Client: What is the target, and where is its site?

Consultant: It is a DUF7344 domain-containing protein from Natrarchaeobius, possibly just one domain of it. The site comprises helical surface and an adjoining loop. Everything said here about structures and binding is computed, not measured.

Client: Here is the target sequence: MNDRSVSVSELREADLDHSVEELLRLFSDPSVRATIRWLYERPDTTIDELASVIVAEQAADEATIATESEYERERIRLHHVVLPRLDDHDMITYEYDSGTVTETDIHEAIRSFLGVDTDERPS

The starting minibinder, our first baseline, is: MKKKKLSKKMEEALESLRENLGGTEEYERISKQLLEQAEKGNDWIAYKSAAIYIEKKFPGVKFPIIN

Co-folded model of the target and the binder:
Amino acid sequence: MNDRSVSVSELREADLDHSVEELLRLFSDPSVRATIRWLYERPDTTIDELASVIVAEQAADEATIATESEYERERIRLHHVVLPRLDDHDMITYEYDSGTVTETDIHEAIRSFLGVDTDERPS
Amino acid sequence: MKKKKLSKKMEEALESLRENLGGTEEYERISKQLLEQAEKGNDWIAYKSAAIYIEKKFPGVKFPIIN
């Protein structure tokens, strides 16, 4: 997702360790964006909590109640795809033995680009 | 055979749905889905789903979530 050209410019100017093209590909995944959004409010979480929040938000958009099958499928995808990608980009630390997910270094420009750094700070 | 006892959180979710959506077709539909998931033993995911649904539908209503 790319909301505004000025936000892309801010991303380029932030002197990040990753190219803008890499980041835009990473952020194209709705589960990646949802994970970063959740970590802004809960910088220490678990894969179980993330999977539950993601499927509940998707179900709410469809005016339904999430099922265990949807939760399990999302948890599997987080484990094999989403969380390893975020870990590989040094944005989180994913401890697969415990299932813990901790924000490591999510730059302010990334939060601004994704629209998550309003007045909802984790303190 | 006895029916499974609903958790306290599930009972709170059903009461919040009734208070906010009672008397509507939406209440009947969502409460039925919620109870179906609870009967399968998925109380916690169903509770979280209902909480997020209510907060999105009624932004001024705070529903106790995982904390």
């Amino acid at each position: 997702m790319n909301d505004r050209s000025v936000s892309v410019s801010e991303l380029r100017e932030a002197d990040l360790d990753h190219s803008v093209e890499e980041l835009l590909r990473l952020f194209s995944d709705p589960s990646v964006r949802a994970t970063i959004r959740w970590l802004y409010e809960r910088p220490d979480t678990t894969i179980d909590e993330l999977a539950s929040v993601i499927v509940a938000e998707q179900a709410a958009d469809e005016a339904t109640i999430a099922t265990e099958s949807e939760y399990e499928r999302e948890r599997i995808r987080l484990h094999h795809v989403v969380l390893p990608r975020l870990d590989d980009h040094d944005m989180i630390t994913y401890e697969y033995d415990s299932g813990t997910v901790t924000e490591t270094d999510i730059h302010e420009a990334i939060r601004s680009f994704l629209g998550v750094d309003t007045d909802e700070r984790p303190s | 055979m006895k029916k499974k006892k609903l958790s306290k959180k599930m009972e709170e979710a059903l009461e919040s749905l009734r208070e906010n959506l009672g008397g509507t077709e939406e209440y009947e539909r969502i409460s039925k889905q919620l109870l179906e998931q609870a009967e399968k033993g998925n109380d916690w995911i169903a509770y979280k789903s209902a909480a997020i649904y209510i907060e999105k539908k009624f932004p001024g209503v705070k529903f106790p979530i995982i904390n």

One candidate carries the replacement Ile45Leu. Binder Ile45 rests against target Ser52 and Tyr71. What happens?

Consultant: Predicted affinity is essentially unchanged, so the baseline stays. Leucine keeps those contacts and also reaches target Ala66 and Thr67, suggesting that either hydrophobic shape fits.

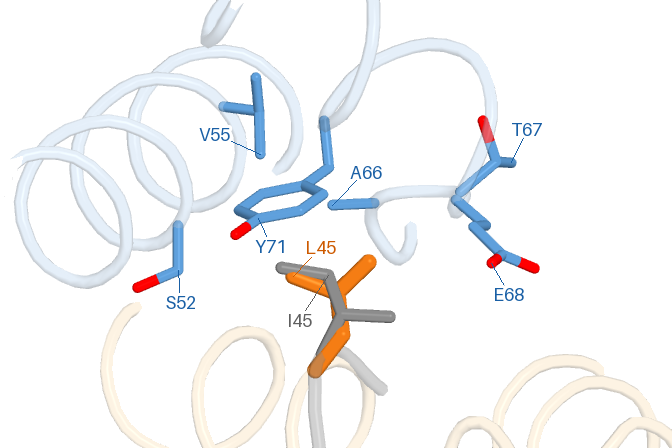
Ile45Leu near target Ser52 and Tyr71, with the old side chain gray, the new one orange and target residues blue. Dashes in these pictures mark polar contacts in a single prediction; a bond that most other predictions lack is treated as absent in the text.

Client: What about Ile30Ser, Gln33Val, Ile45Met and Ser49Asn? Binder Ile30, Gln33 and Ser49 all touch target Ile65, and Ile45 meets target Ser52 and Tyr71. Gln33 and Ser49 also hydrogen-bond to that loop's backbone.

Consultant: The predicted effect is negative, and no reliable binding mode emerges. Valine cannot make glutamine's side-chain hydrogen bond and serine offers less hydrophobic surface than isoleucine, but no single replacement can be blamed.

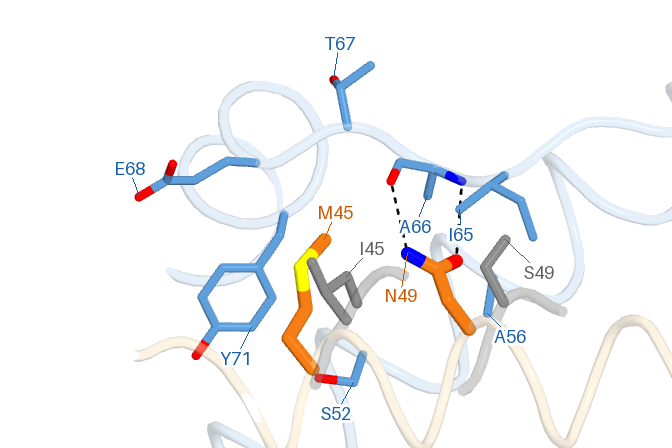
Ser49Asn and Ile45Met near target Ser52, Ile65, Ala66 and Tyr71.

Client: And Gln37His with Lys48Glu? Binder Gln37 touches target Thr67, while Lys48 lies against target Ser52 and Val53.

Consultant: Predicted affinity is lower, with the binder's placement uncertain. Glutamate may be unwelcome near the acidic target Glu49, though the histidine could also matter.

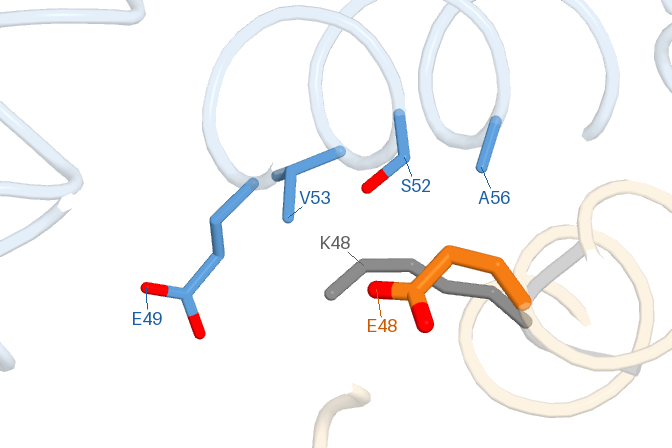
Lys48Glu beside target Glu49, Ser52 and Val53.

Client: Take Arg29Trp, Ile30Val, Asn42Asp and Tyr53Asp. Binder Arg29 hydrogen-bonds to the backbone of target Ala63, and Asn42 to target Glu68. Ile30 touches target Ile65, and Tyr53 covers target Ala60 and Ala63.

Consultant: The predicted effect is strongly negative, leaving no dependable arrangement. Aspartates might be repelled by target Glu68 and poorly suited to the nonpolar alanines.

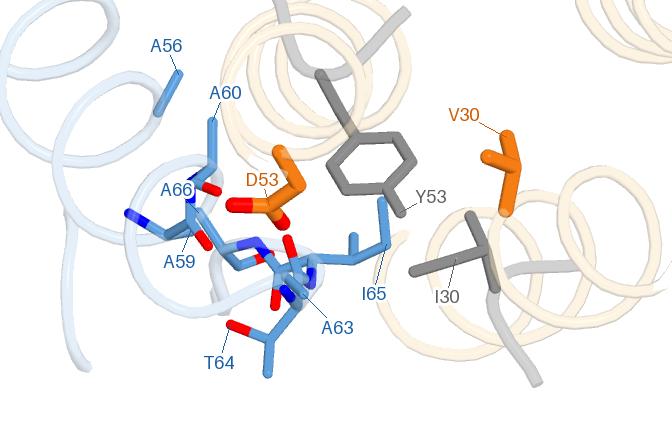
Tyr53Asp and Ile30Val laid onto the earlier design's pose, near target Ala60, Ala63 and Ile65.

Client: How do Ile30Phe and Tyr53Trp fare, at those same contacts with target Ile65, Ala60 and Ala63?

Consultant: They give much lower predicted affinity and no trustworthy complex. Both add bulk, so crowding against the target loop is plausible.

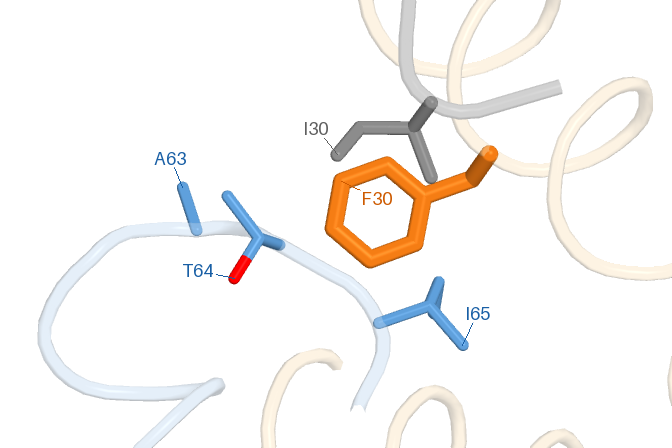
Ile30Phe beside target Ala63, Thr64 and Ile65.

Client: What about Ser49Ala alone? Binder Ser49 nestles against target Ala56, Ile65 and Ala66, hydrogen-bonding to the backbone of Ala66.

Consultant: Predicted affinity is far lower, and the binder finds no convincing position. Only a hydroxyl is removed, which suggests that its hydrogen bond anchors the target loop.

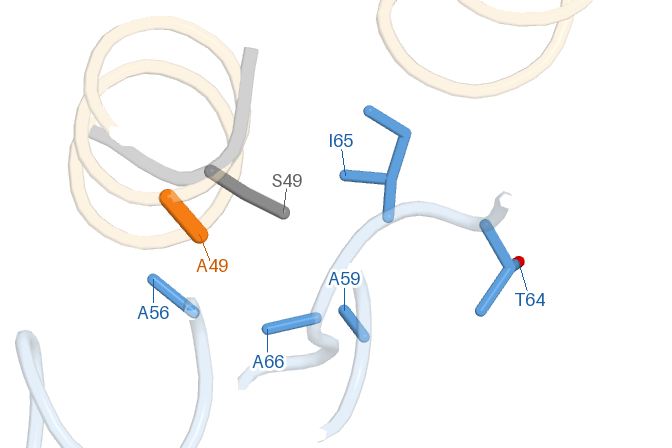
Ser49Ala among target Ala56, Ile65 and Ala66.

Client: Consider Lys48Val, Ile52Ala, Ile65Tyr and Ile66Phe. Binder Lys48 meets target Ser52 and Val53, and Ile52 meets target Ala56 and Glu57. The binder's own Ile65 and Ile66, in its tail, make no lasting contact.

Consultant: The predicted effect is positive, and this becomes the baseline. Val48 and Ala52 keep their predecessors' partners. Binder Tyr65 reaches target Trp38, and Phe66 reaches target Trp38, Glu49 and Val53. The rings probably extend the interface over a hydrophobic patch, although the replacements share the credit.

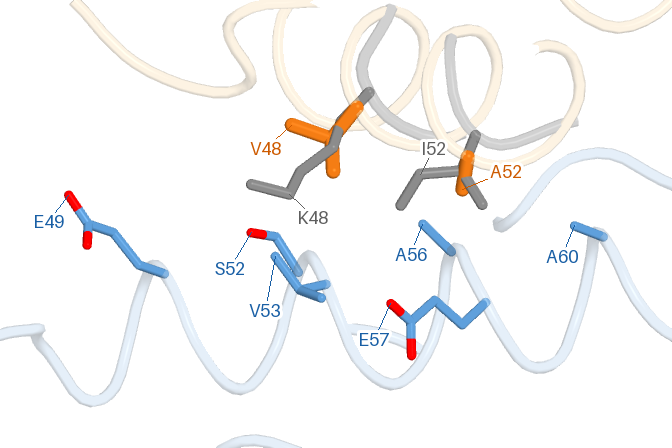
Lys48Val and Ile52Ala facing target Ser52, Val53, Ala56 and Glu57.

Client: In this baseline, binder Glu55 forms a salt bridge with target Arg121. What does Glu55Asn do?

Consultant: Predicted affinity is higher, so Asn55 is carried forward. It has no persistent target contact, but binder Tyr65 gains a hydrogen bond to target Glu57, while Ile45 loses touch with target Ala66. Shedding negative charge may suit this acidic site.

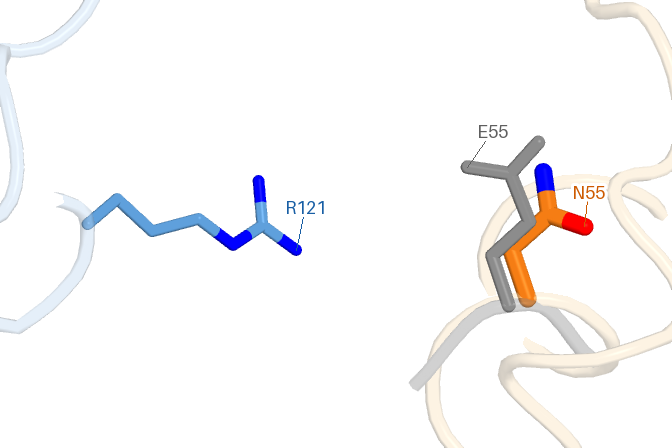
Glu55Asn with target Arg121.

Client: And Arg29Ala, Leu34Met, Ala50Gln and Ala52Ser? Binder Arg29 bonds to the backbone of target Ala63. Leu34 leans on target Ile65, which Ala50 only grazes, and Ala52 sits against target Ala56 and Glu57.

Consultant: This candidate's predicted effect is strongly negative, and its docking is unresolved. Losing arginine's hydrogen bond or squeezing glutamine into alanine's space could each contribute.

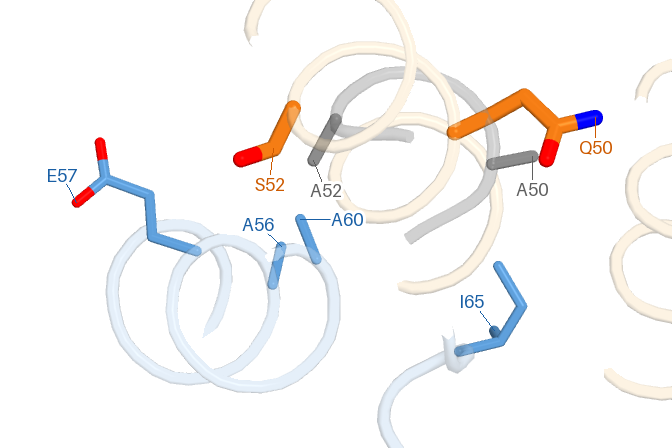
Ala52Ser and Ala50Gln near target Ala56, Glu57 and Ile65.

Client: What of Lys3Asn, Gln33Glu, Tyr65Leu and Phe66Leu? Binder Lys3 has no stable contact, and Gln33 bonds to target Thr64 and Ile65. Both tail rings touch target Trp38 and Val53, with Tyr65 bonding to target Glu57 and Phe66 touching target Glu49.

Consultant: Predicted affinity is lower. The leucines keep the packing partners, and Leu66 adds target Arg42, but the hydrogen bonds to target Glu57 and Thr64 disappear. Asn3 remains uninvolved. Those lost bonds, the missing rings or the added negative charge may be responsible.

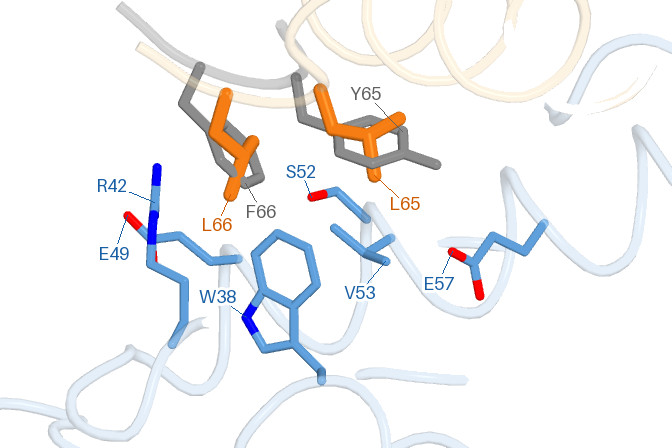
Phe66Leu and Tyr65Leu near target Trp38, Glu49, Val53 and Glu57.

Client: Binder Lys57 makes no regular contact with the target. How does Lys57His do?

Consultant: Its predicted effect is positive, making it the baseline. Histidine hydrogen-bonds to the backbone of target Ala60. That may help, though the gain could also come from removing lysine.

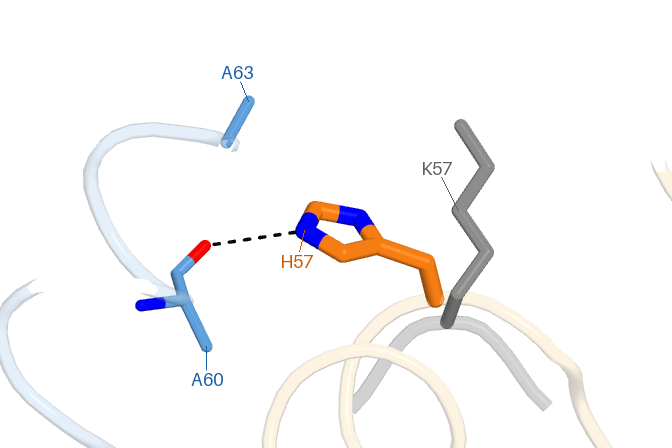
Lys57His near target Ala60 and Ala63.

Client: Then what about His57Arg, at the residue making that bond?

Consultant: Predicted affinity is about level, and His57 stays. Arginine has no sustained contact, binder Trp44 picks up target Asp48, and Ile30 loses target Thr64. The histidine bond thus seems dispensable, and the contacts do not clearly explain why lysine does less well.

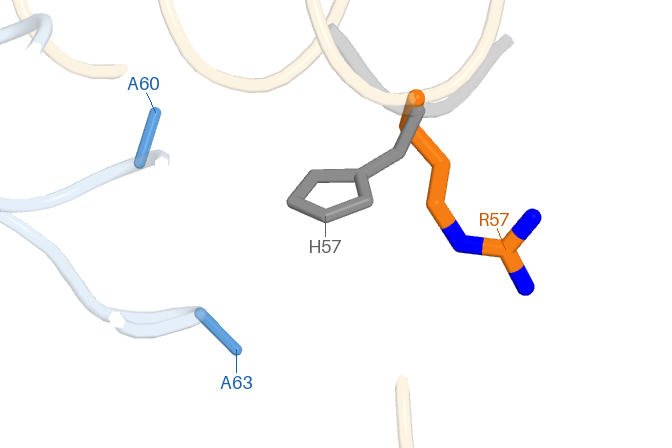
His57Arg near target Ala60 and Ala63.

Client: Binder Ile30 lies against target Thr64 and Ile65. What follows from Ile30Tyr?

Consultant: Lower predicted affinity. Tyrosine additionally reaches target Ala63, but binder Gln33 loses its hydrogen bonds to target Thr64 and Ile65, and Asn42 its bond to target Glu68. The ring probably nudges the loop out of alignment.

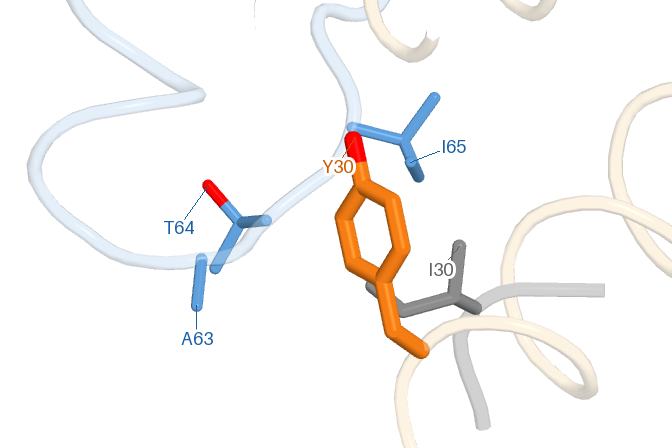
Ile30Tyr beside target Ala63, Thr64 and Ile65.

Client: Consider Leu34Glu, Ile45Val, Ser49Leu and Phe66Ala. Binder Leu34 and Ser49 touch target Ile65, with Ser49 bonding to target Ala66. Ile45 meets target Ser52 and Tyr71, and Phe66 covers target Trp38, Glu49 and Val53.

Consultant: Predicted affinity is much lower, without a credible bound structure. Losing the serine hydroxyl may be enough, as Ser49Ala suggests, but this also removes a ring and puts charge beside target Ile65.

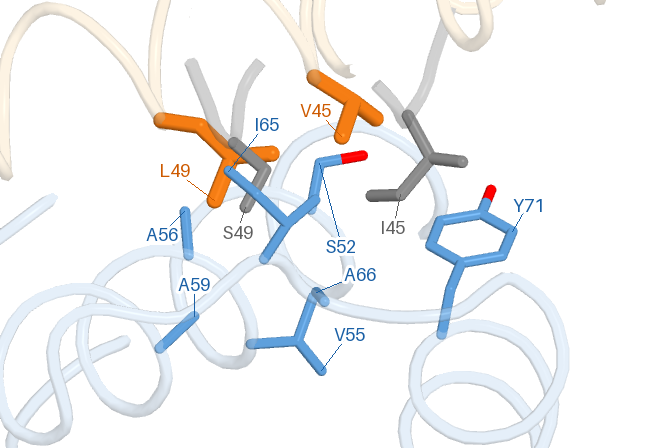
Ile45Val and Ser49Leu near target Ser52, Ile65, Ala66 and Tyr71.

Client: And Arg29Glu with Ala52Ser? Binder Arg29 bonds to the backbone of target Ala63, and Ala52 touches target Ala56 and Glu57.

Consultant: Together their predicted effect is negative. Glu29 loses hold of the target, Ser52 retains only target Ala56, and binder Tyr65 and Gln33 lose their bonds to target Glu57 and Thr64. Glutamate cannot donate arginine's hydrogen bond, which may explain part of the loss.

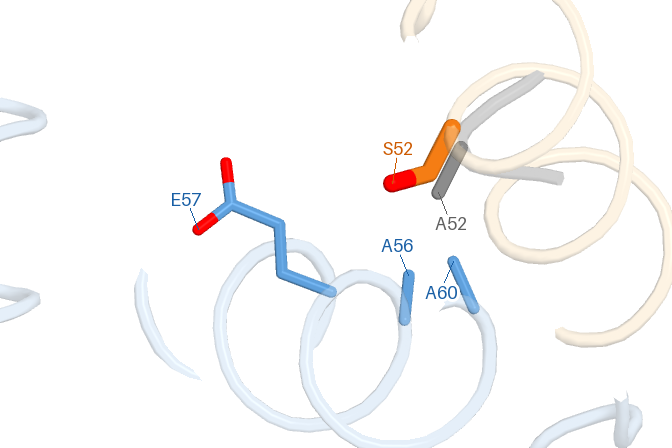
Ala52Ser beside target Ala56, Glu57 and Ala60.

Client: What about Leu34Val and Ala38Val? Binder Leu34 touches target Ile65, while Ala38 has no consistent contact.

Consultant: Predicted affinity is higher, and both are kept. Val34 still meets target Ile65, and Val38 stays off the interface. Binder Ser49 regains contact with target Ala56 and Ala66, though Asn42 loses its bond to target Glu68. The helices may settle more snugly around the loop, but neither replacement is isolated.

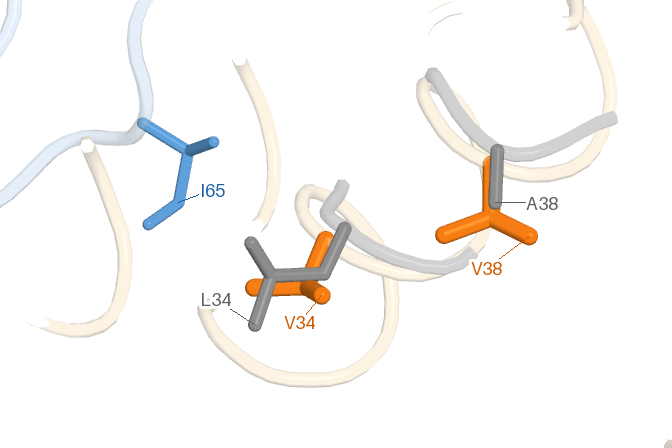
Leu34Val and Ala38Val with target Ile65.

Client: Which design is best overall?

Consultant: That last candidate, with a confidently modelled interface and far higher predicted affinity than the start. It carries Leu34Val, Ala38Val, Lys48Val, Ile52Ala, Glu55Asn, Lys57His, Ile65Tyr and Ile66Phe.

Its sequence is: MKKKKLSKKMEEALESLRENLGGTEEYERISKQVLEQVEKGNDWIAYVSAAAYINKHFPGVKFPYFN

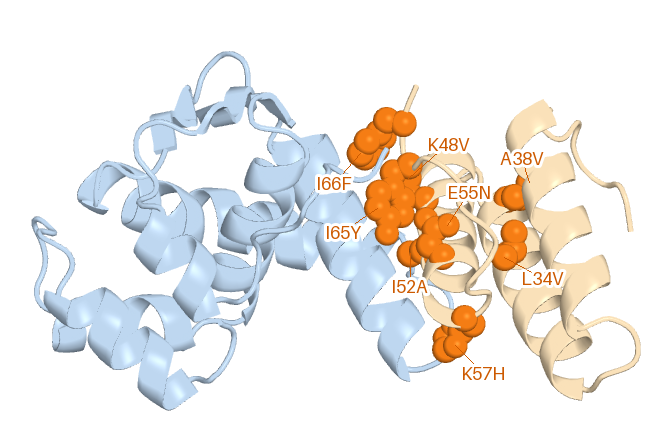
The final complex, with the target pale blue, the binder pale orange and side chains that differ from the start as orange spheres.

Client: So what does this target want from a binder?

Consultant: The predictions favor a close grip on the target loop from Ala63 to Thr67. Binder Ser49 has the clearest support, bonding to the loop's backbone, as Arg29 and Gln33 also do. Aliphatic side chains at binder positions 30 and 34 cradle target Ile65.

Along the target helix, the favored design uses Trp44, isoleucine or leucine at 45, compact Val48 and Ala52, and Lys56 paired with target Asp61. Binder Tyr53 covers target Ala63, while aromatic rings at binder positions 65 and 66 cover target Trp38 and Val53. Neutral asparagine is preferred to glutamate at binder position 55, and histidine or arginine suits 57.

The predictions disfavor losing the Ser49 hydroxyl or placing a ring at binder position 30. New acidic residues at the interface also look risky, although they appear only alongside other replacements.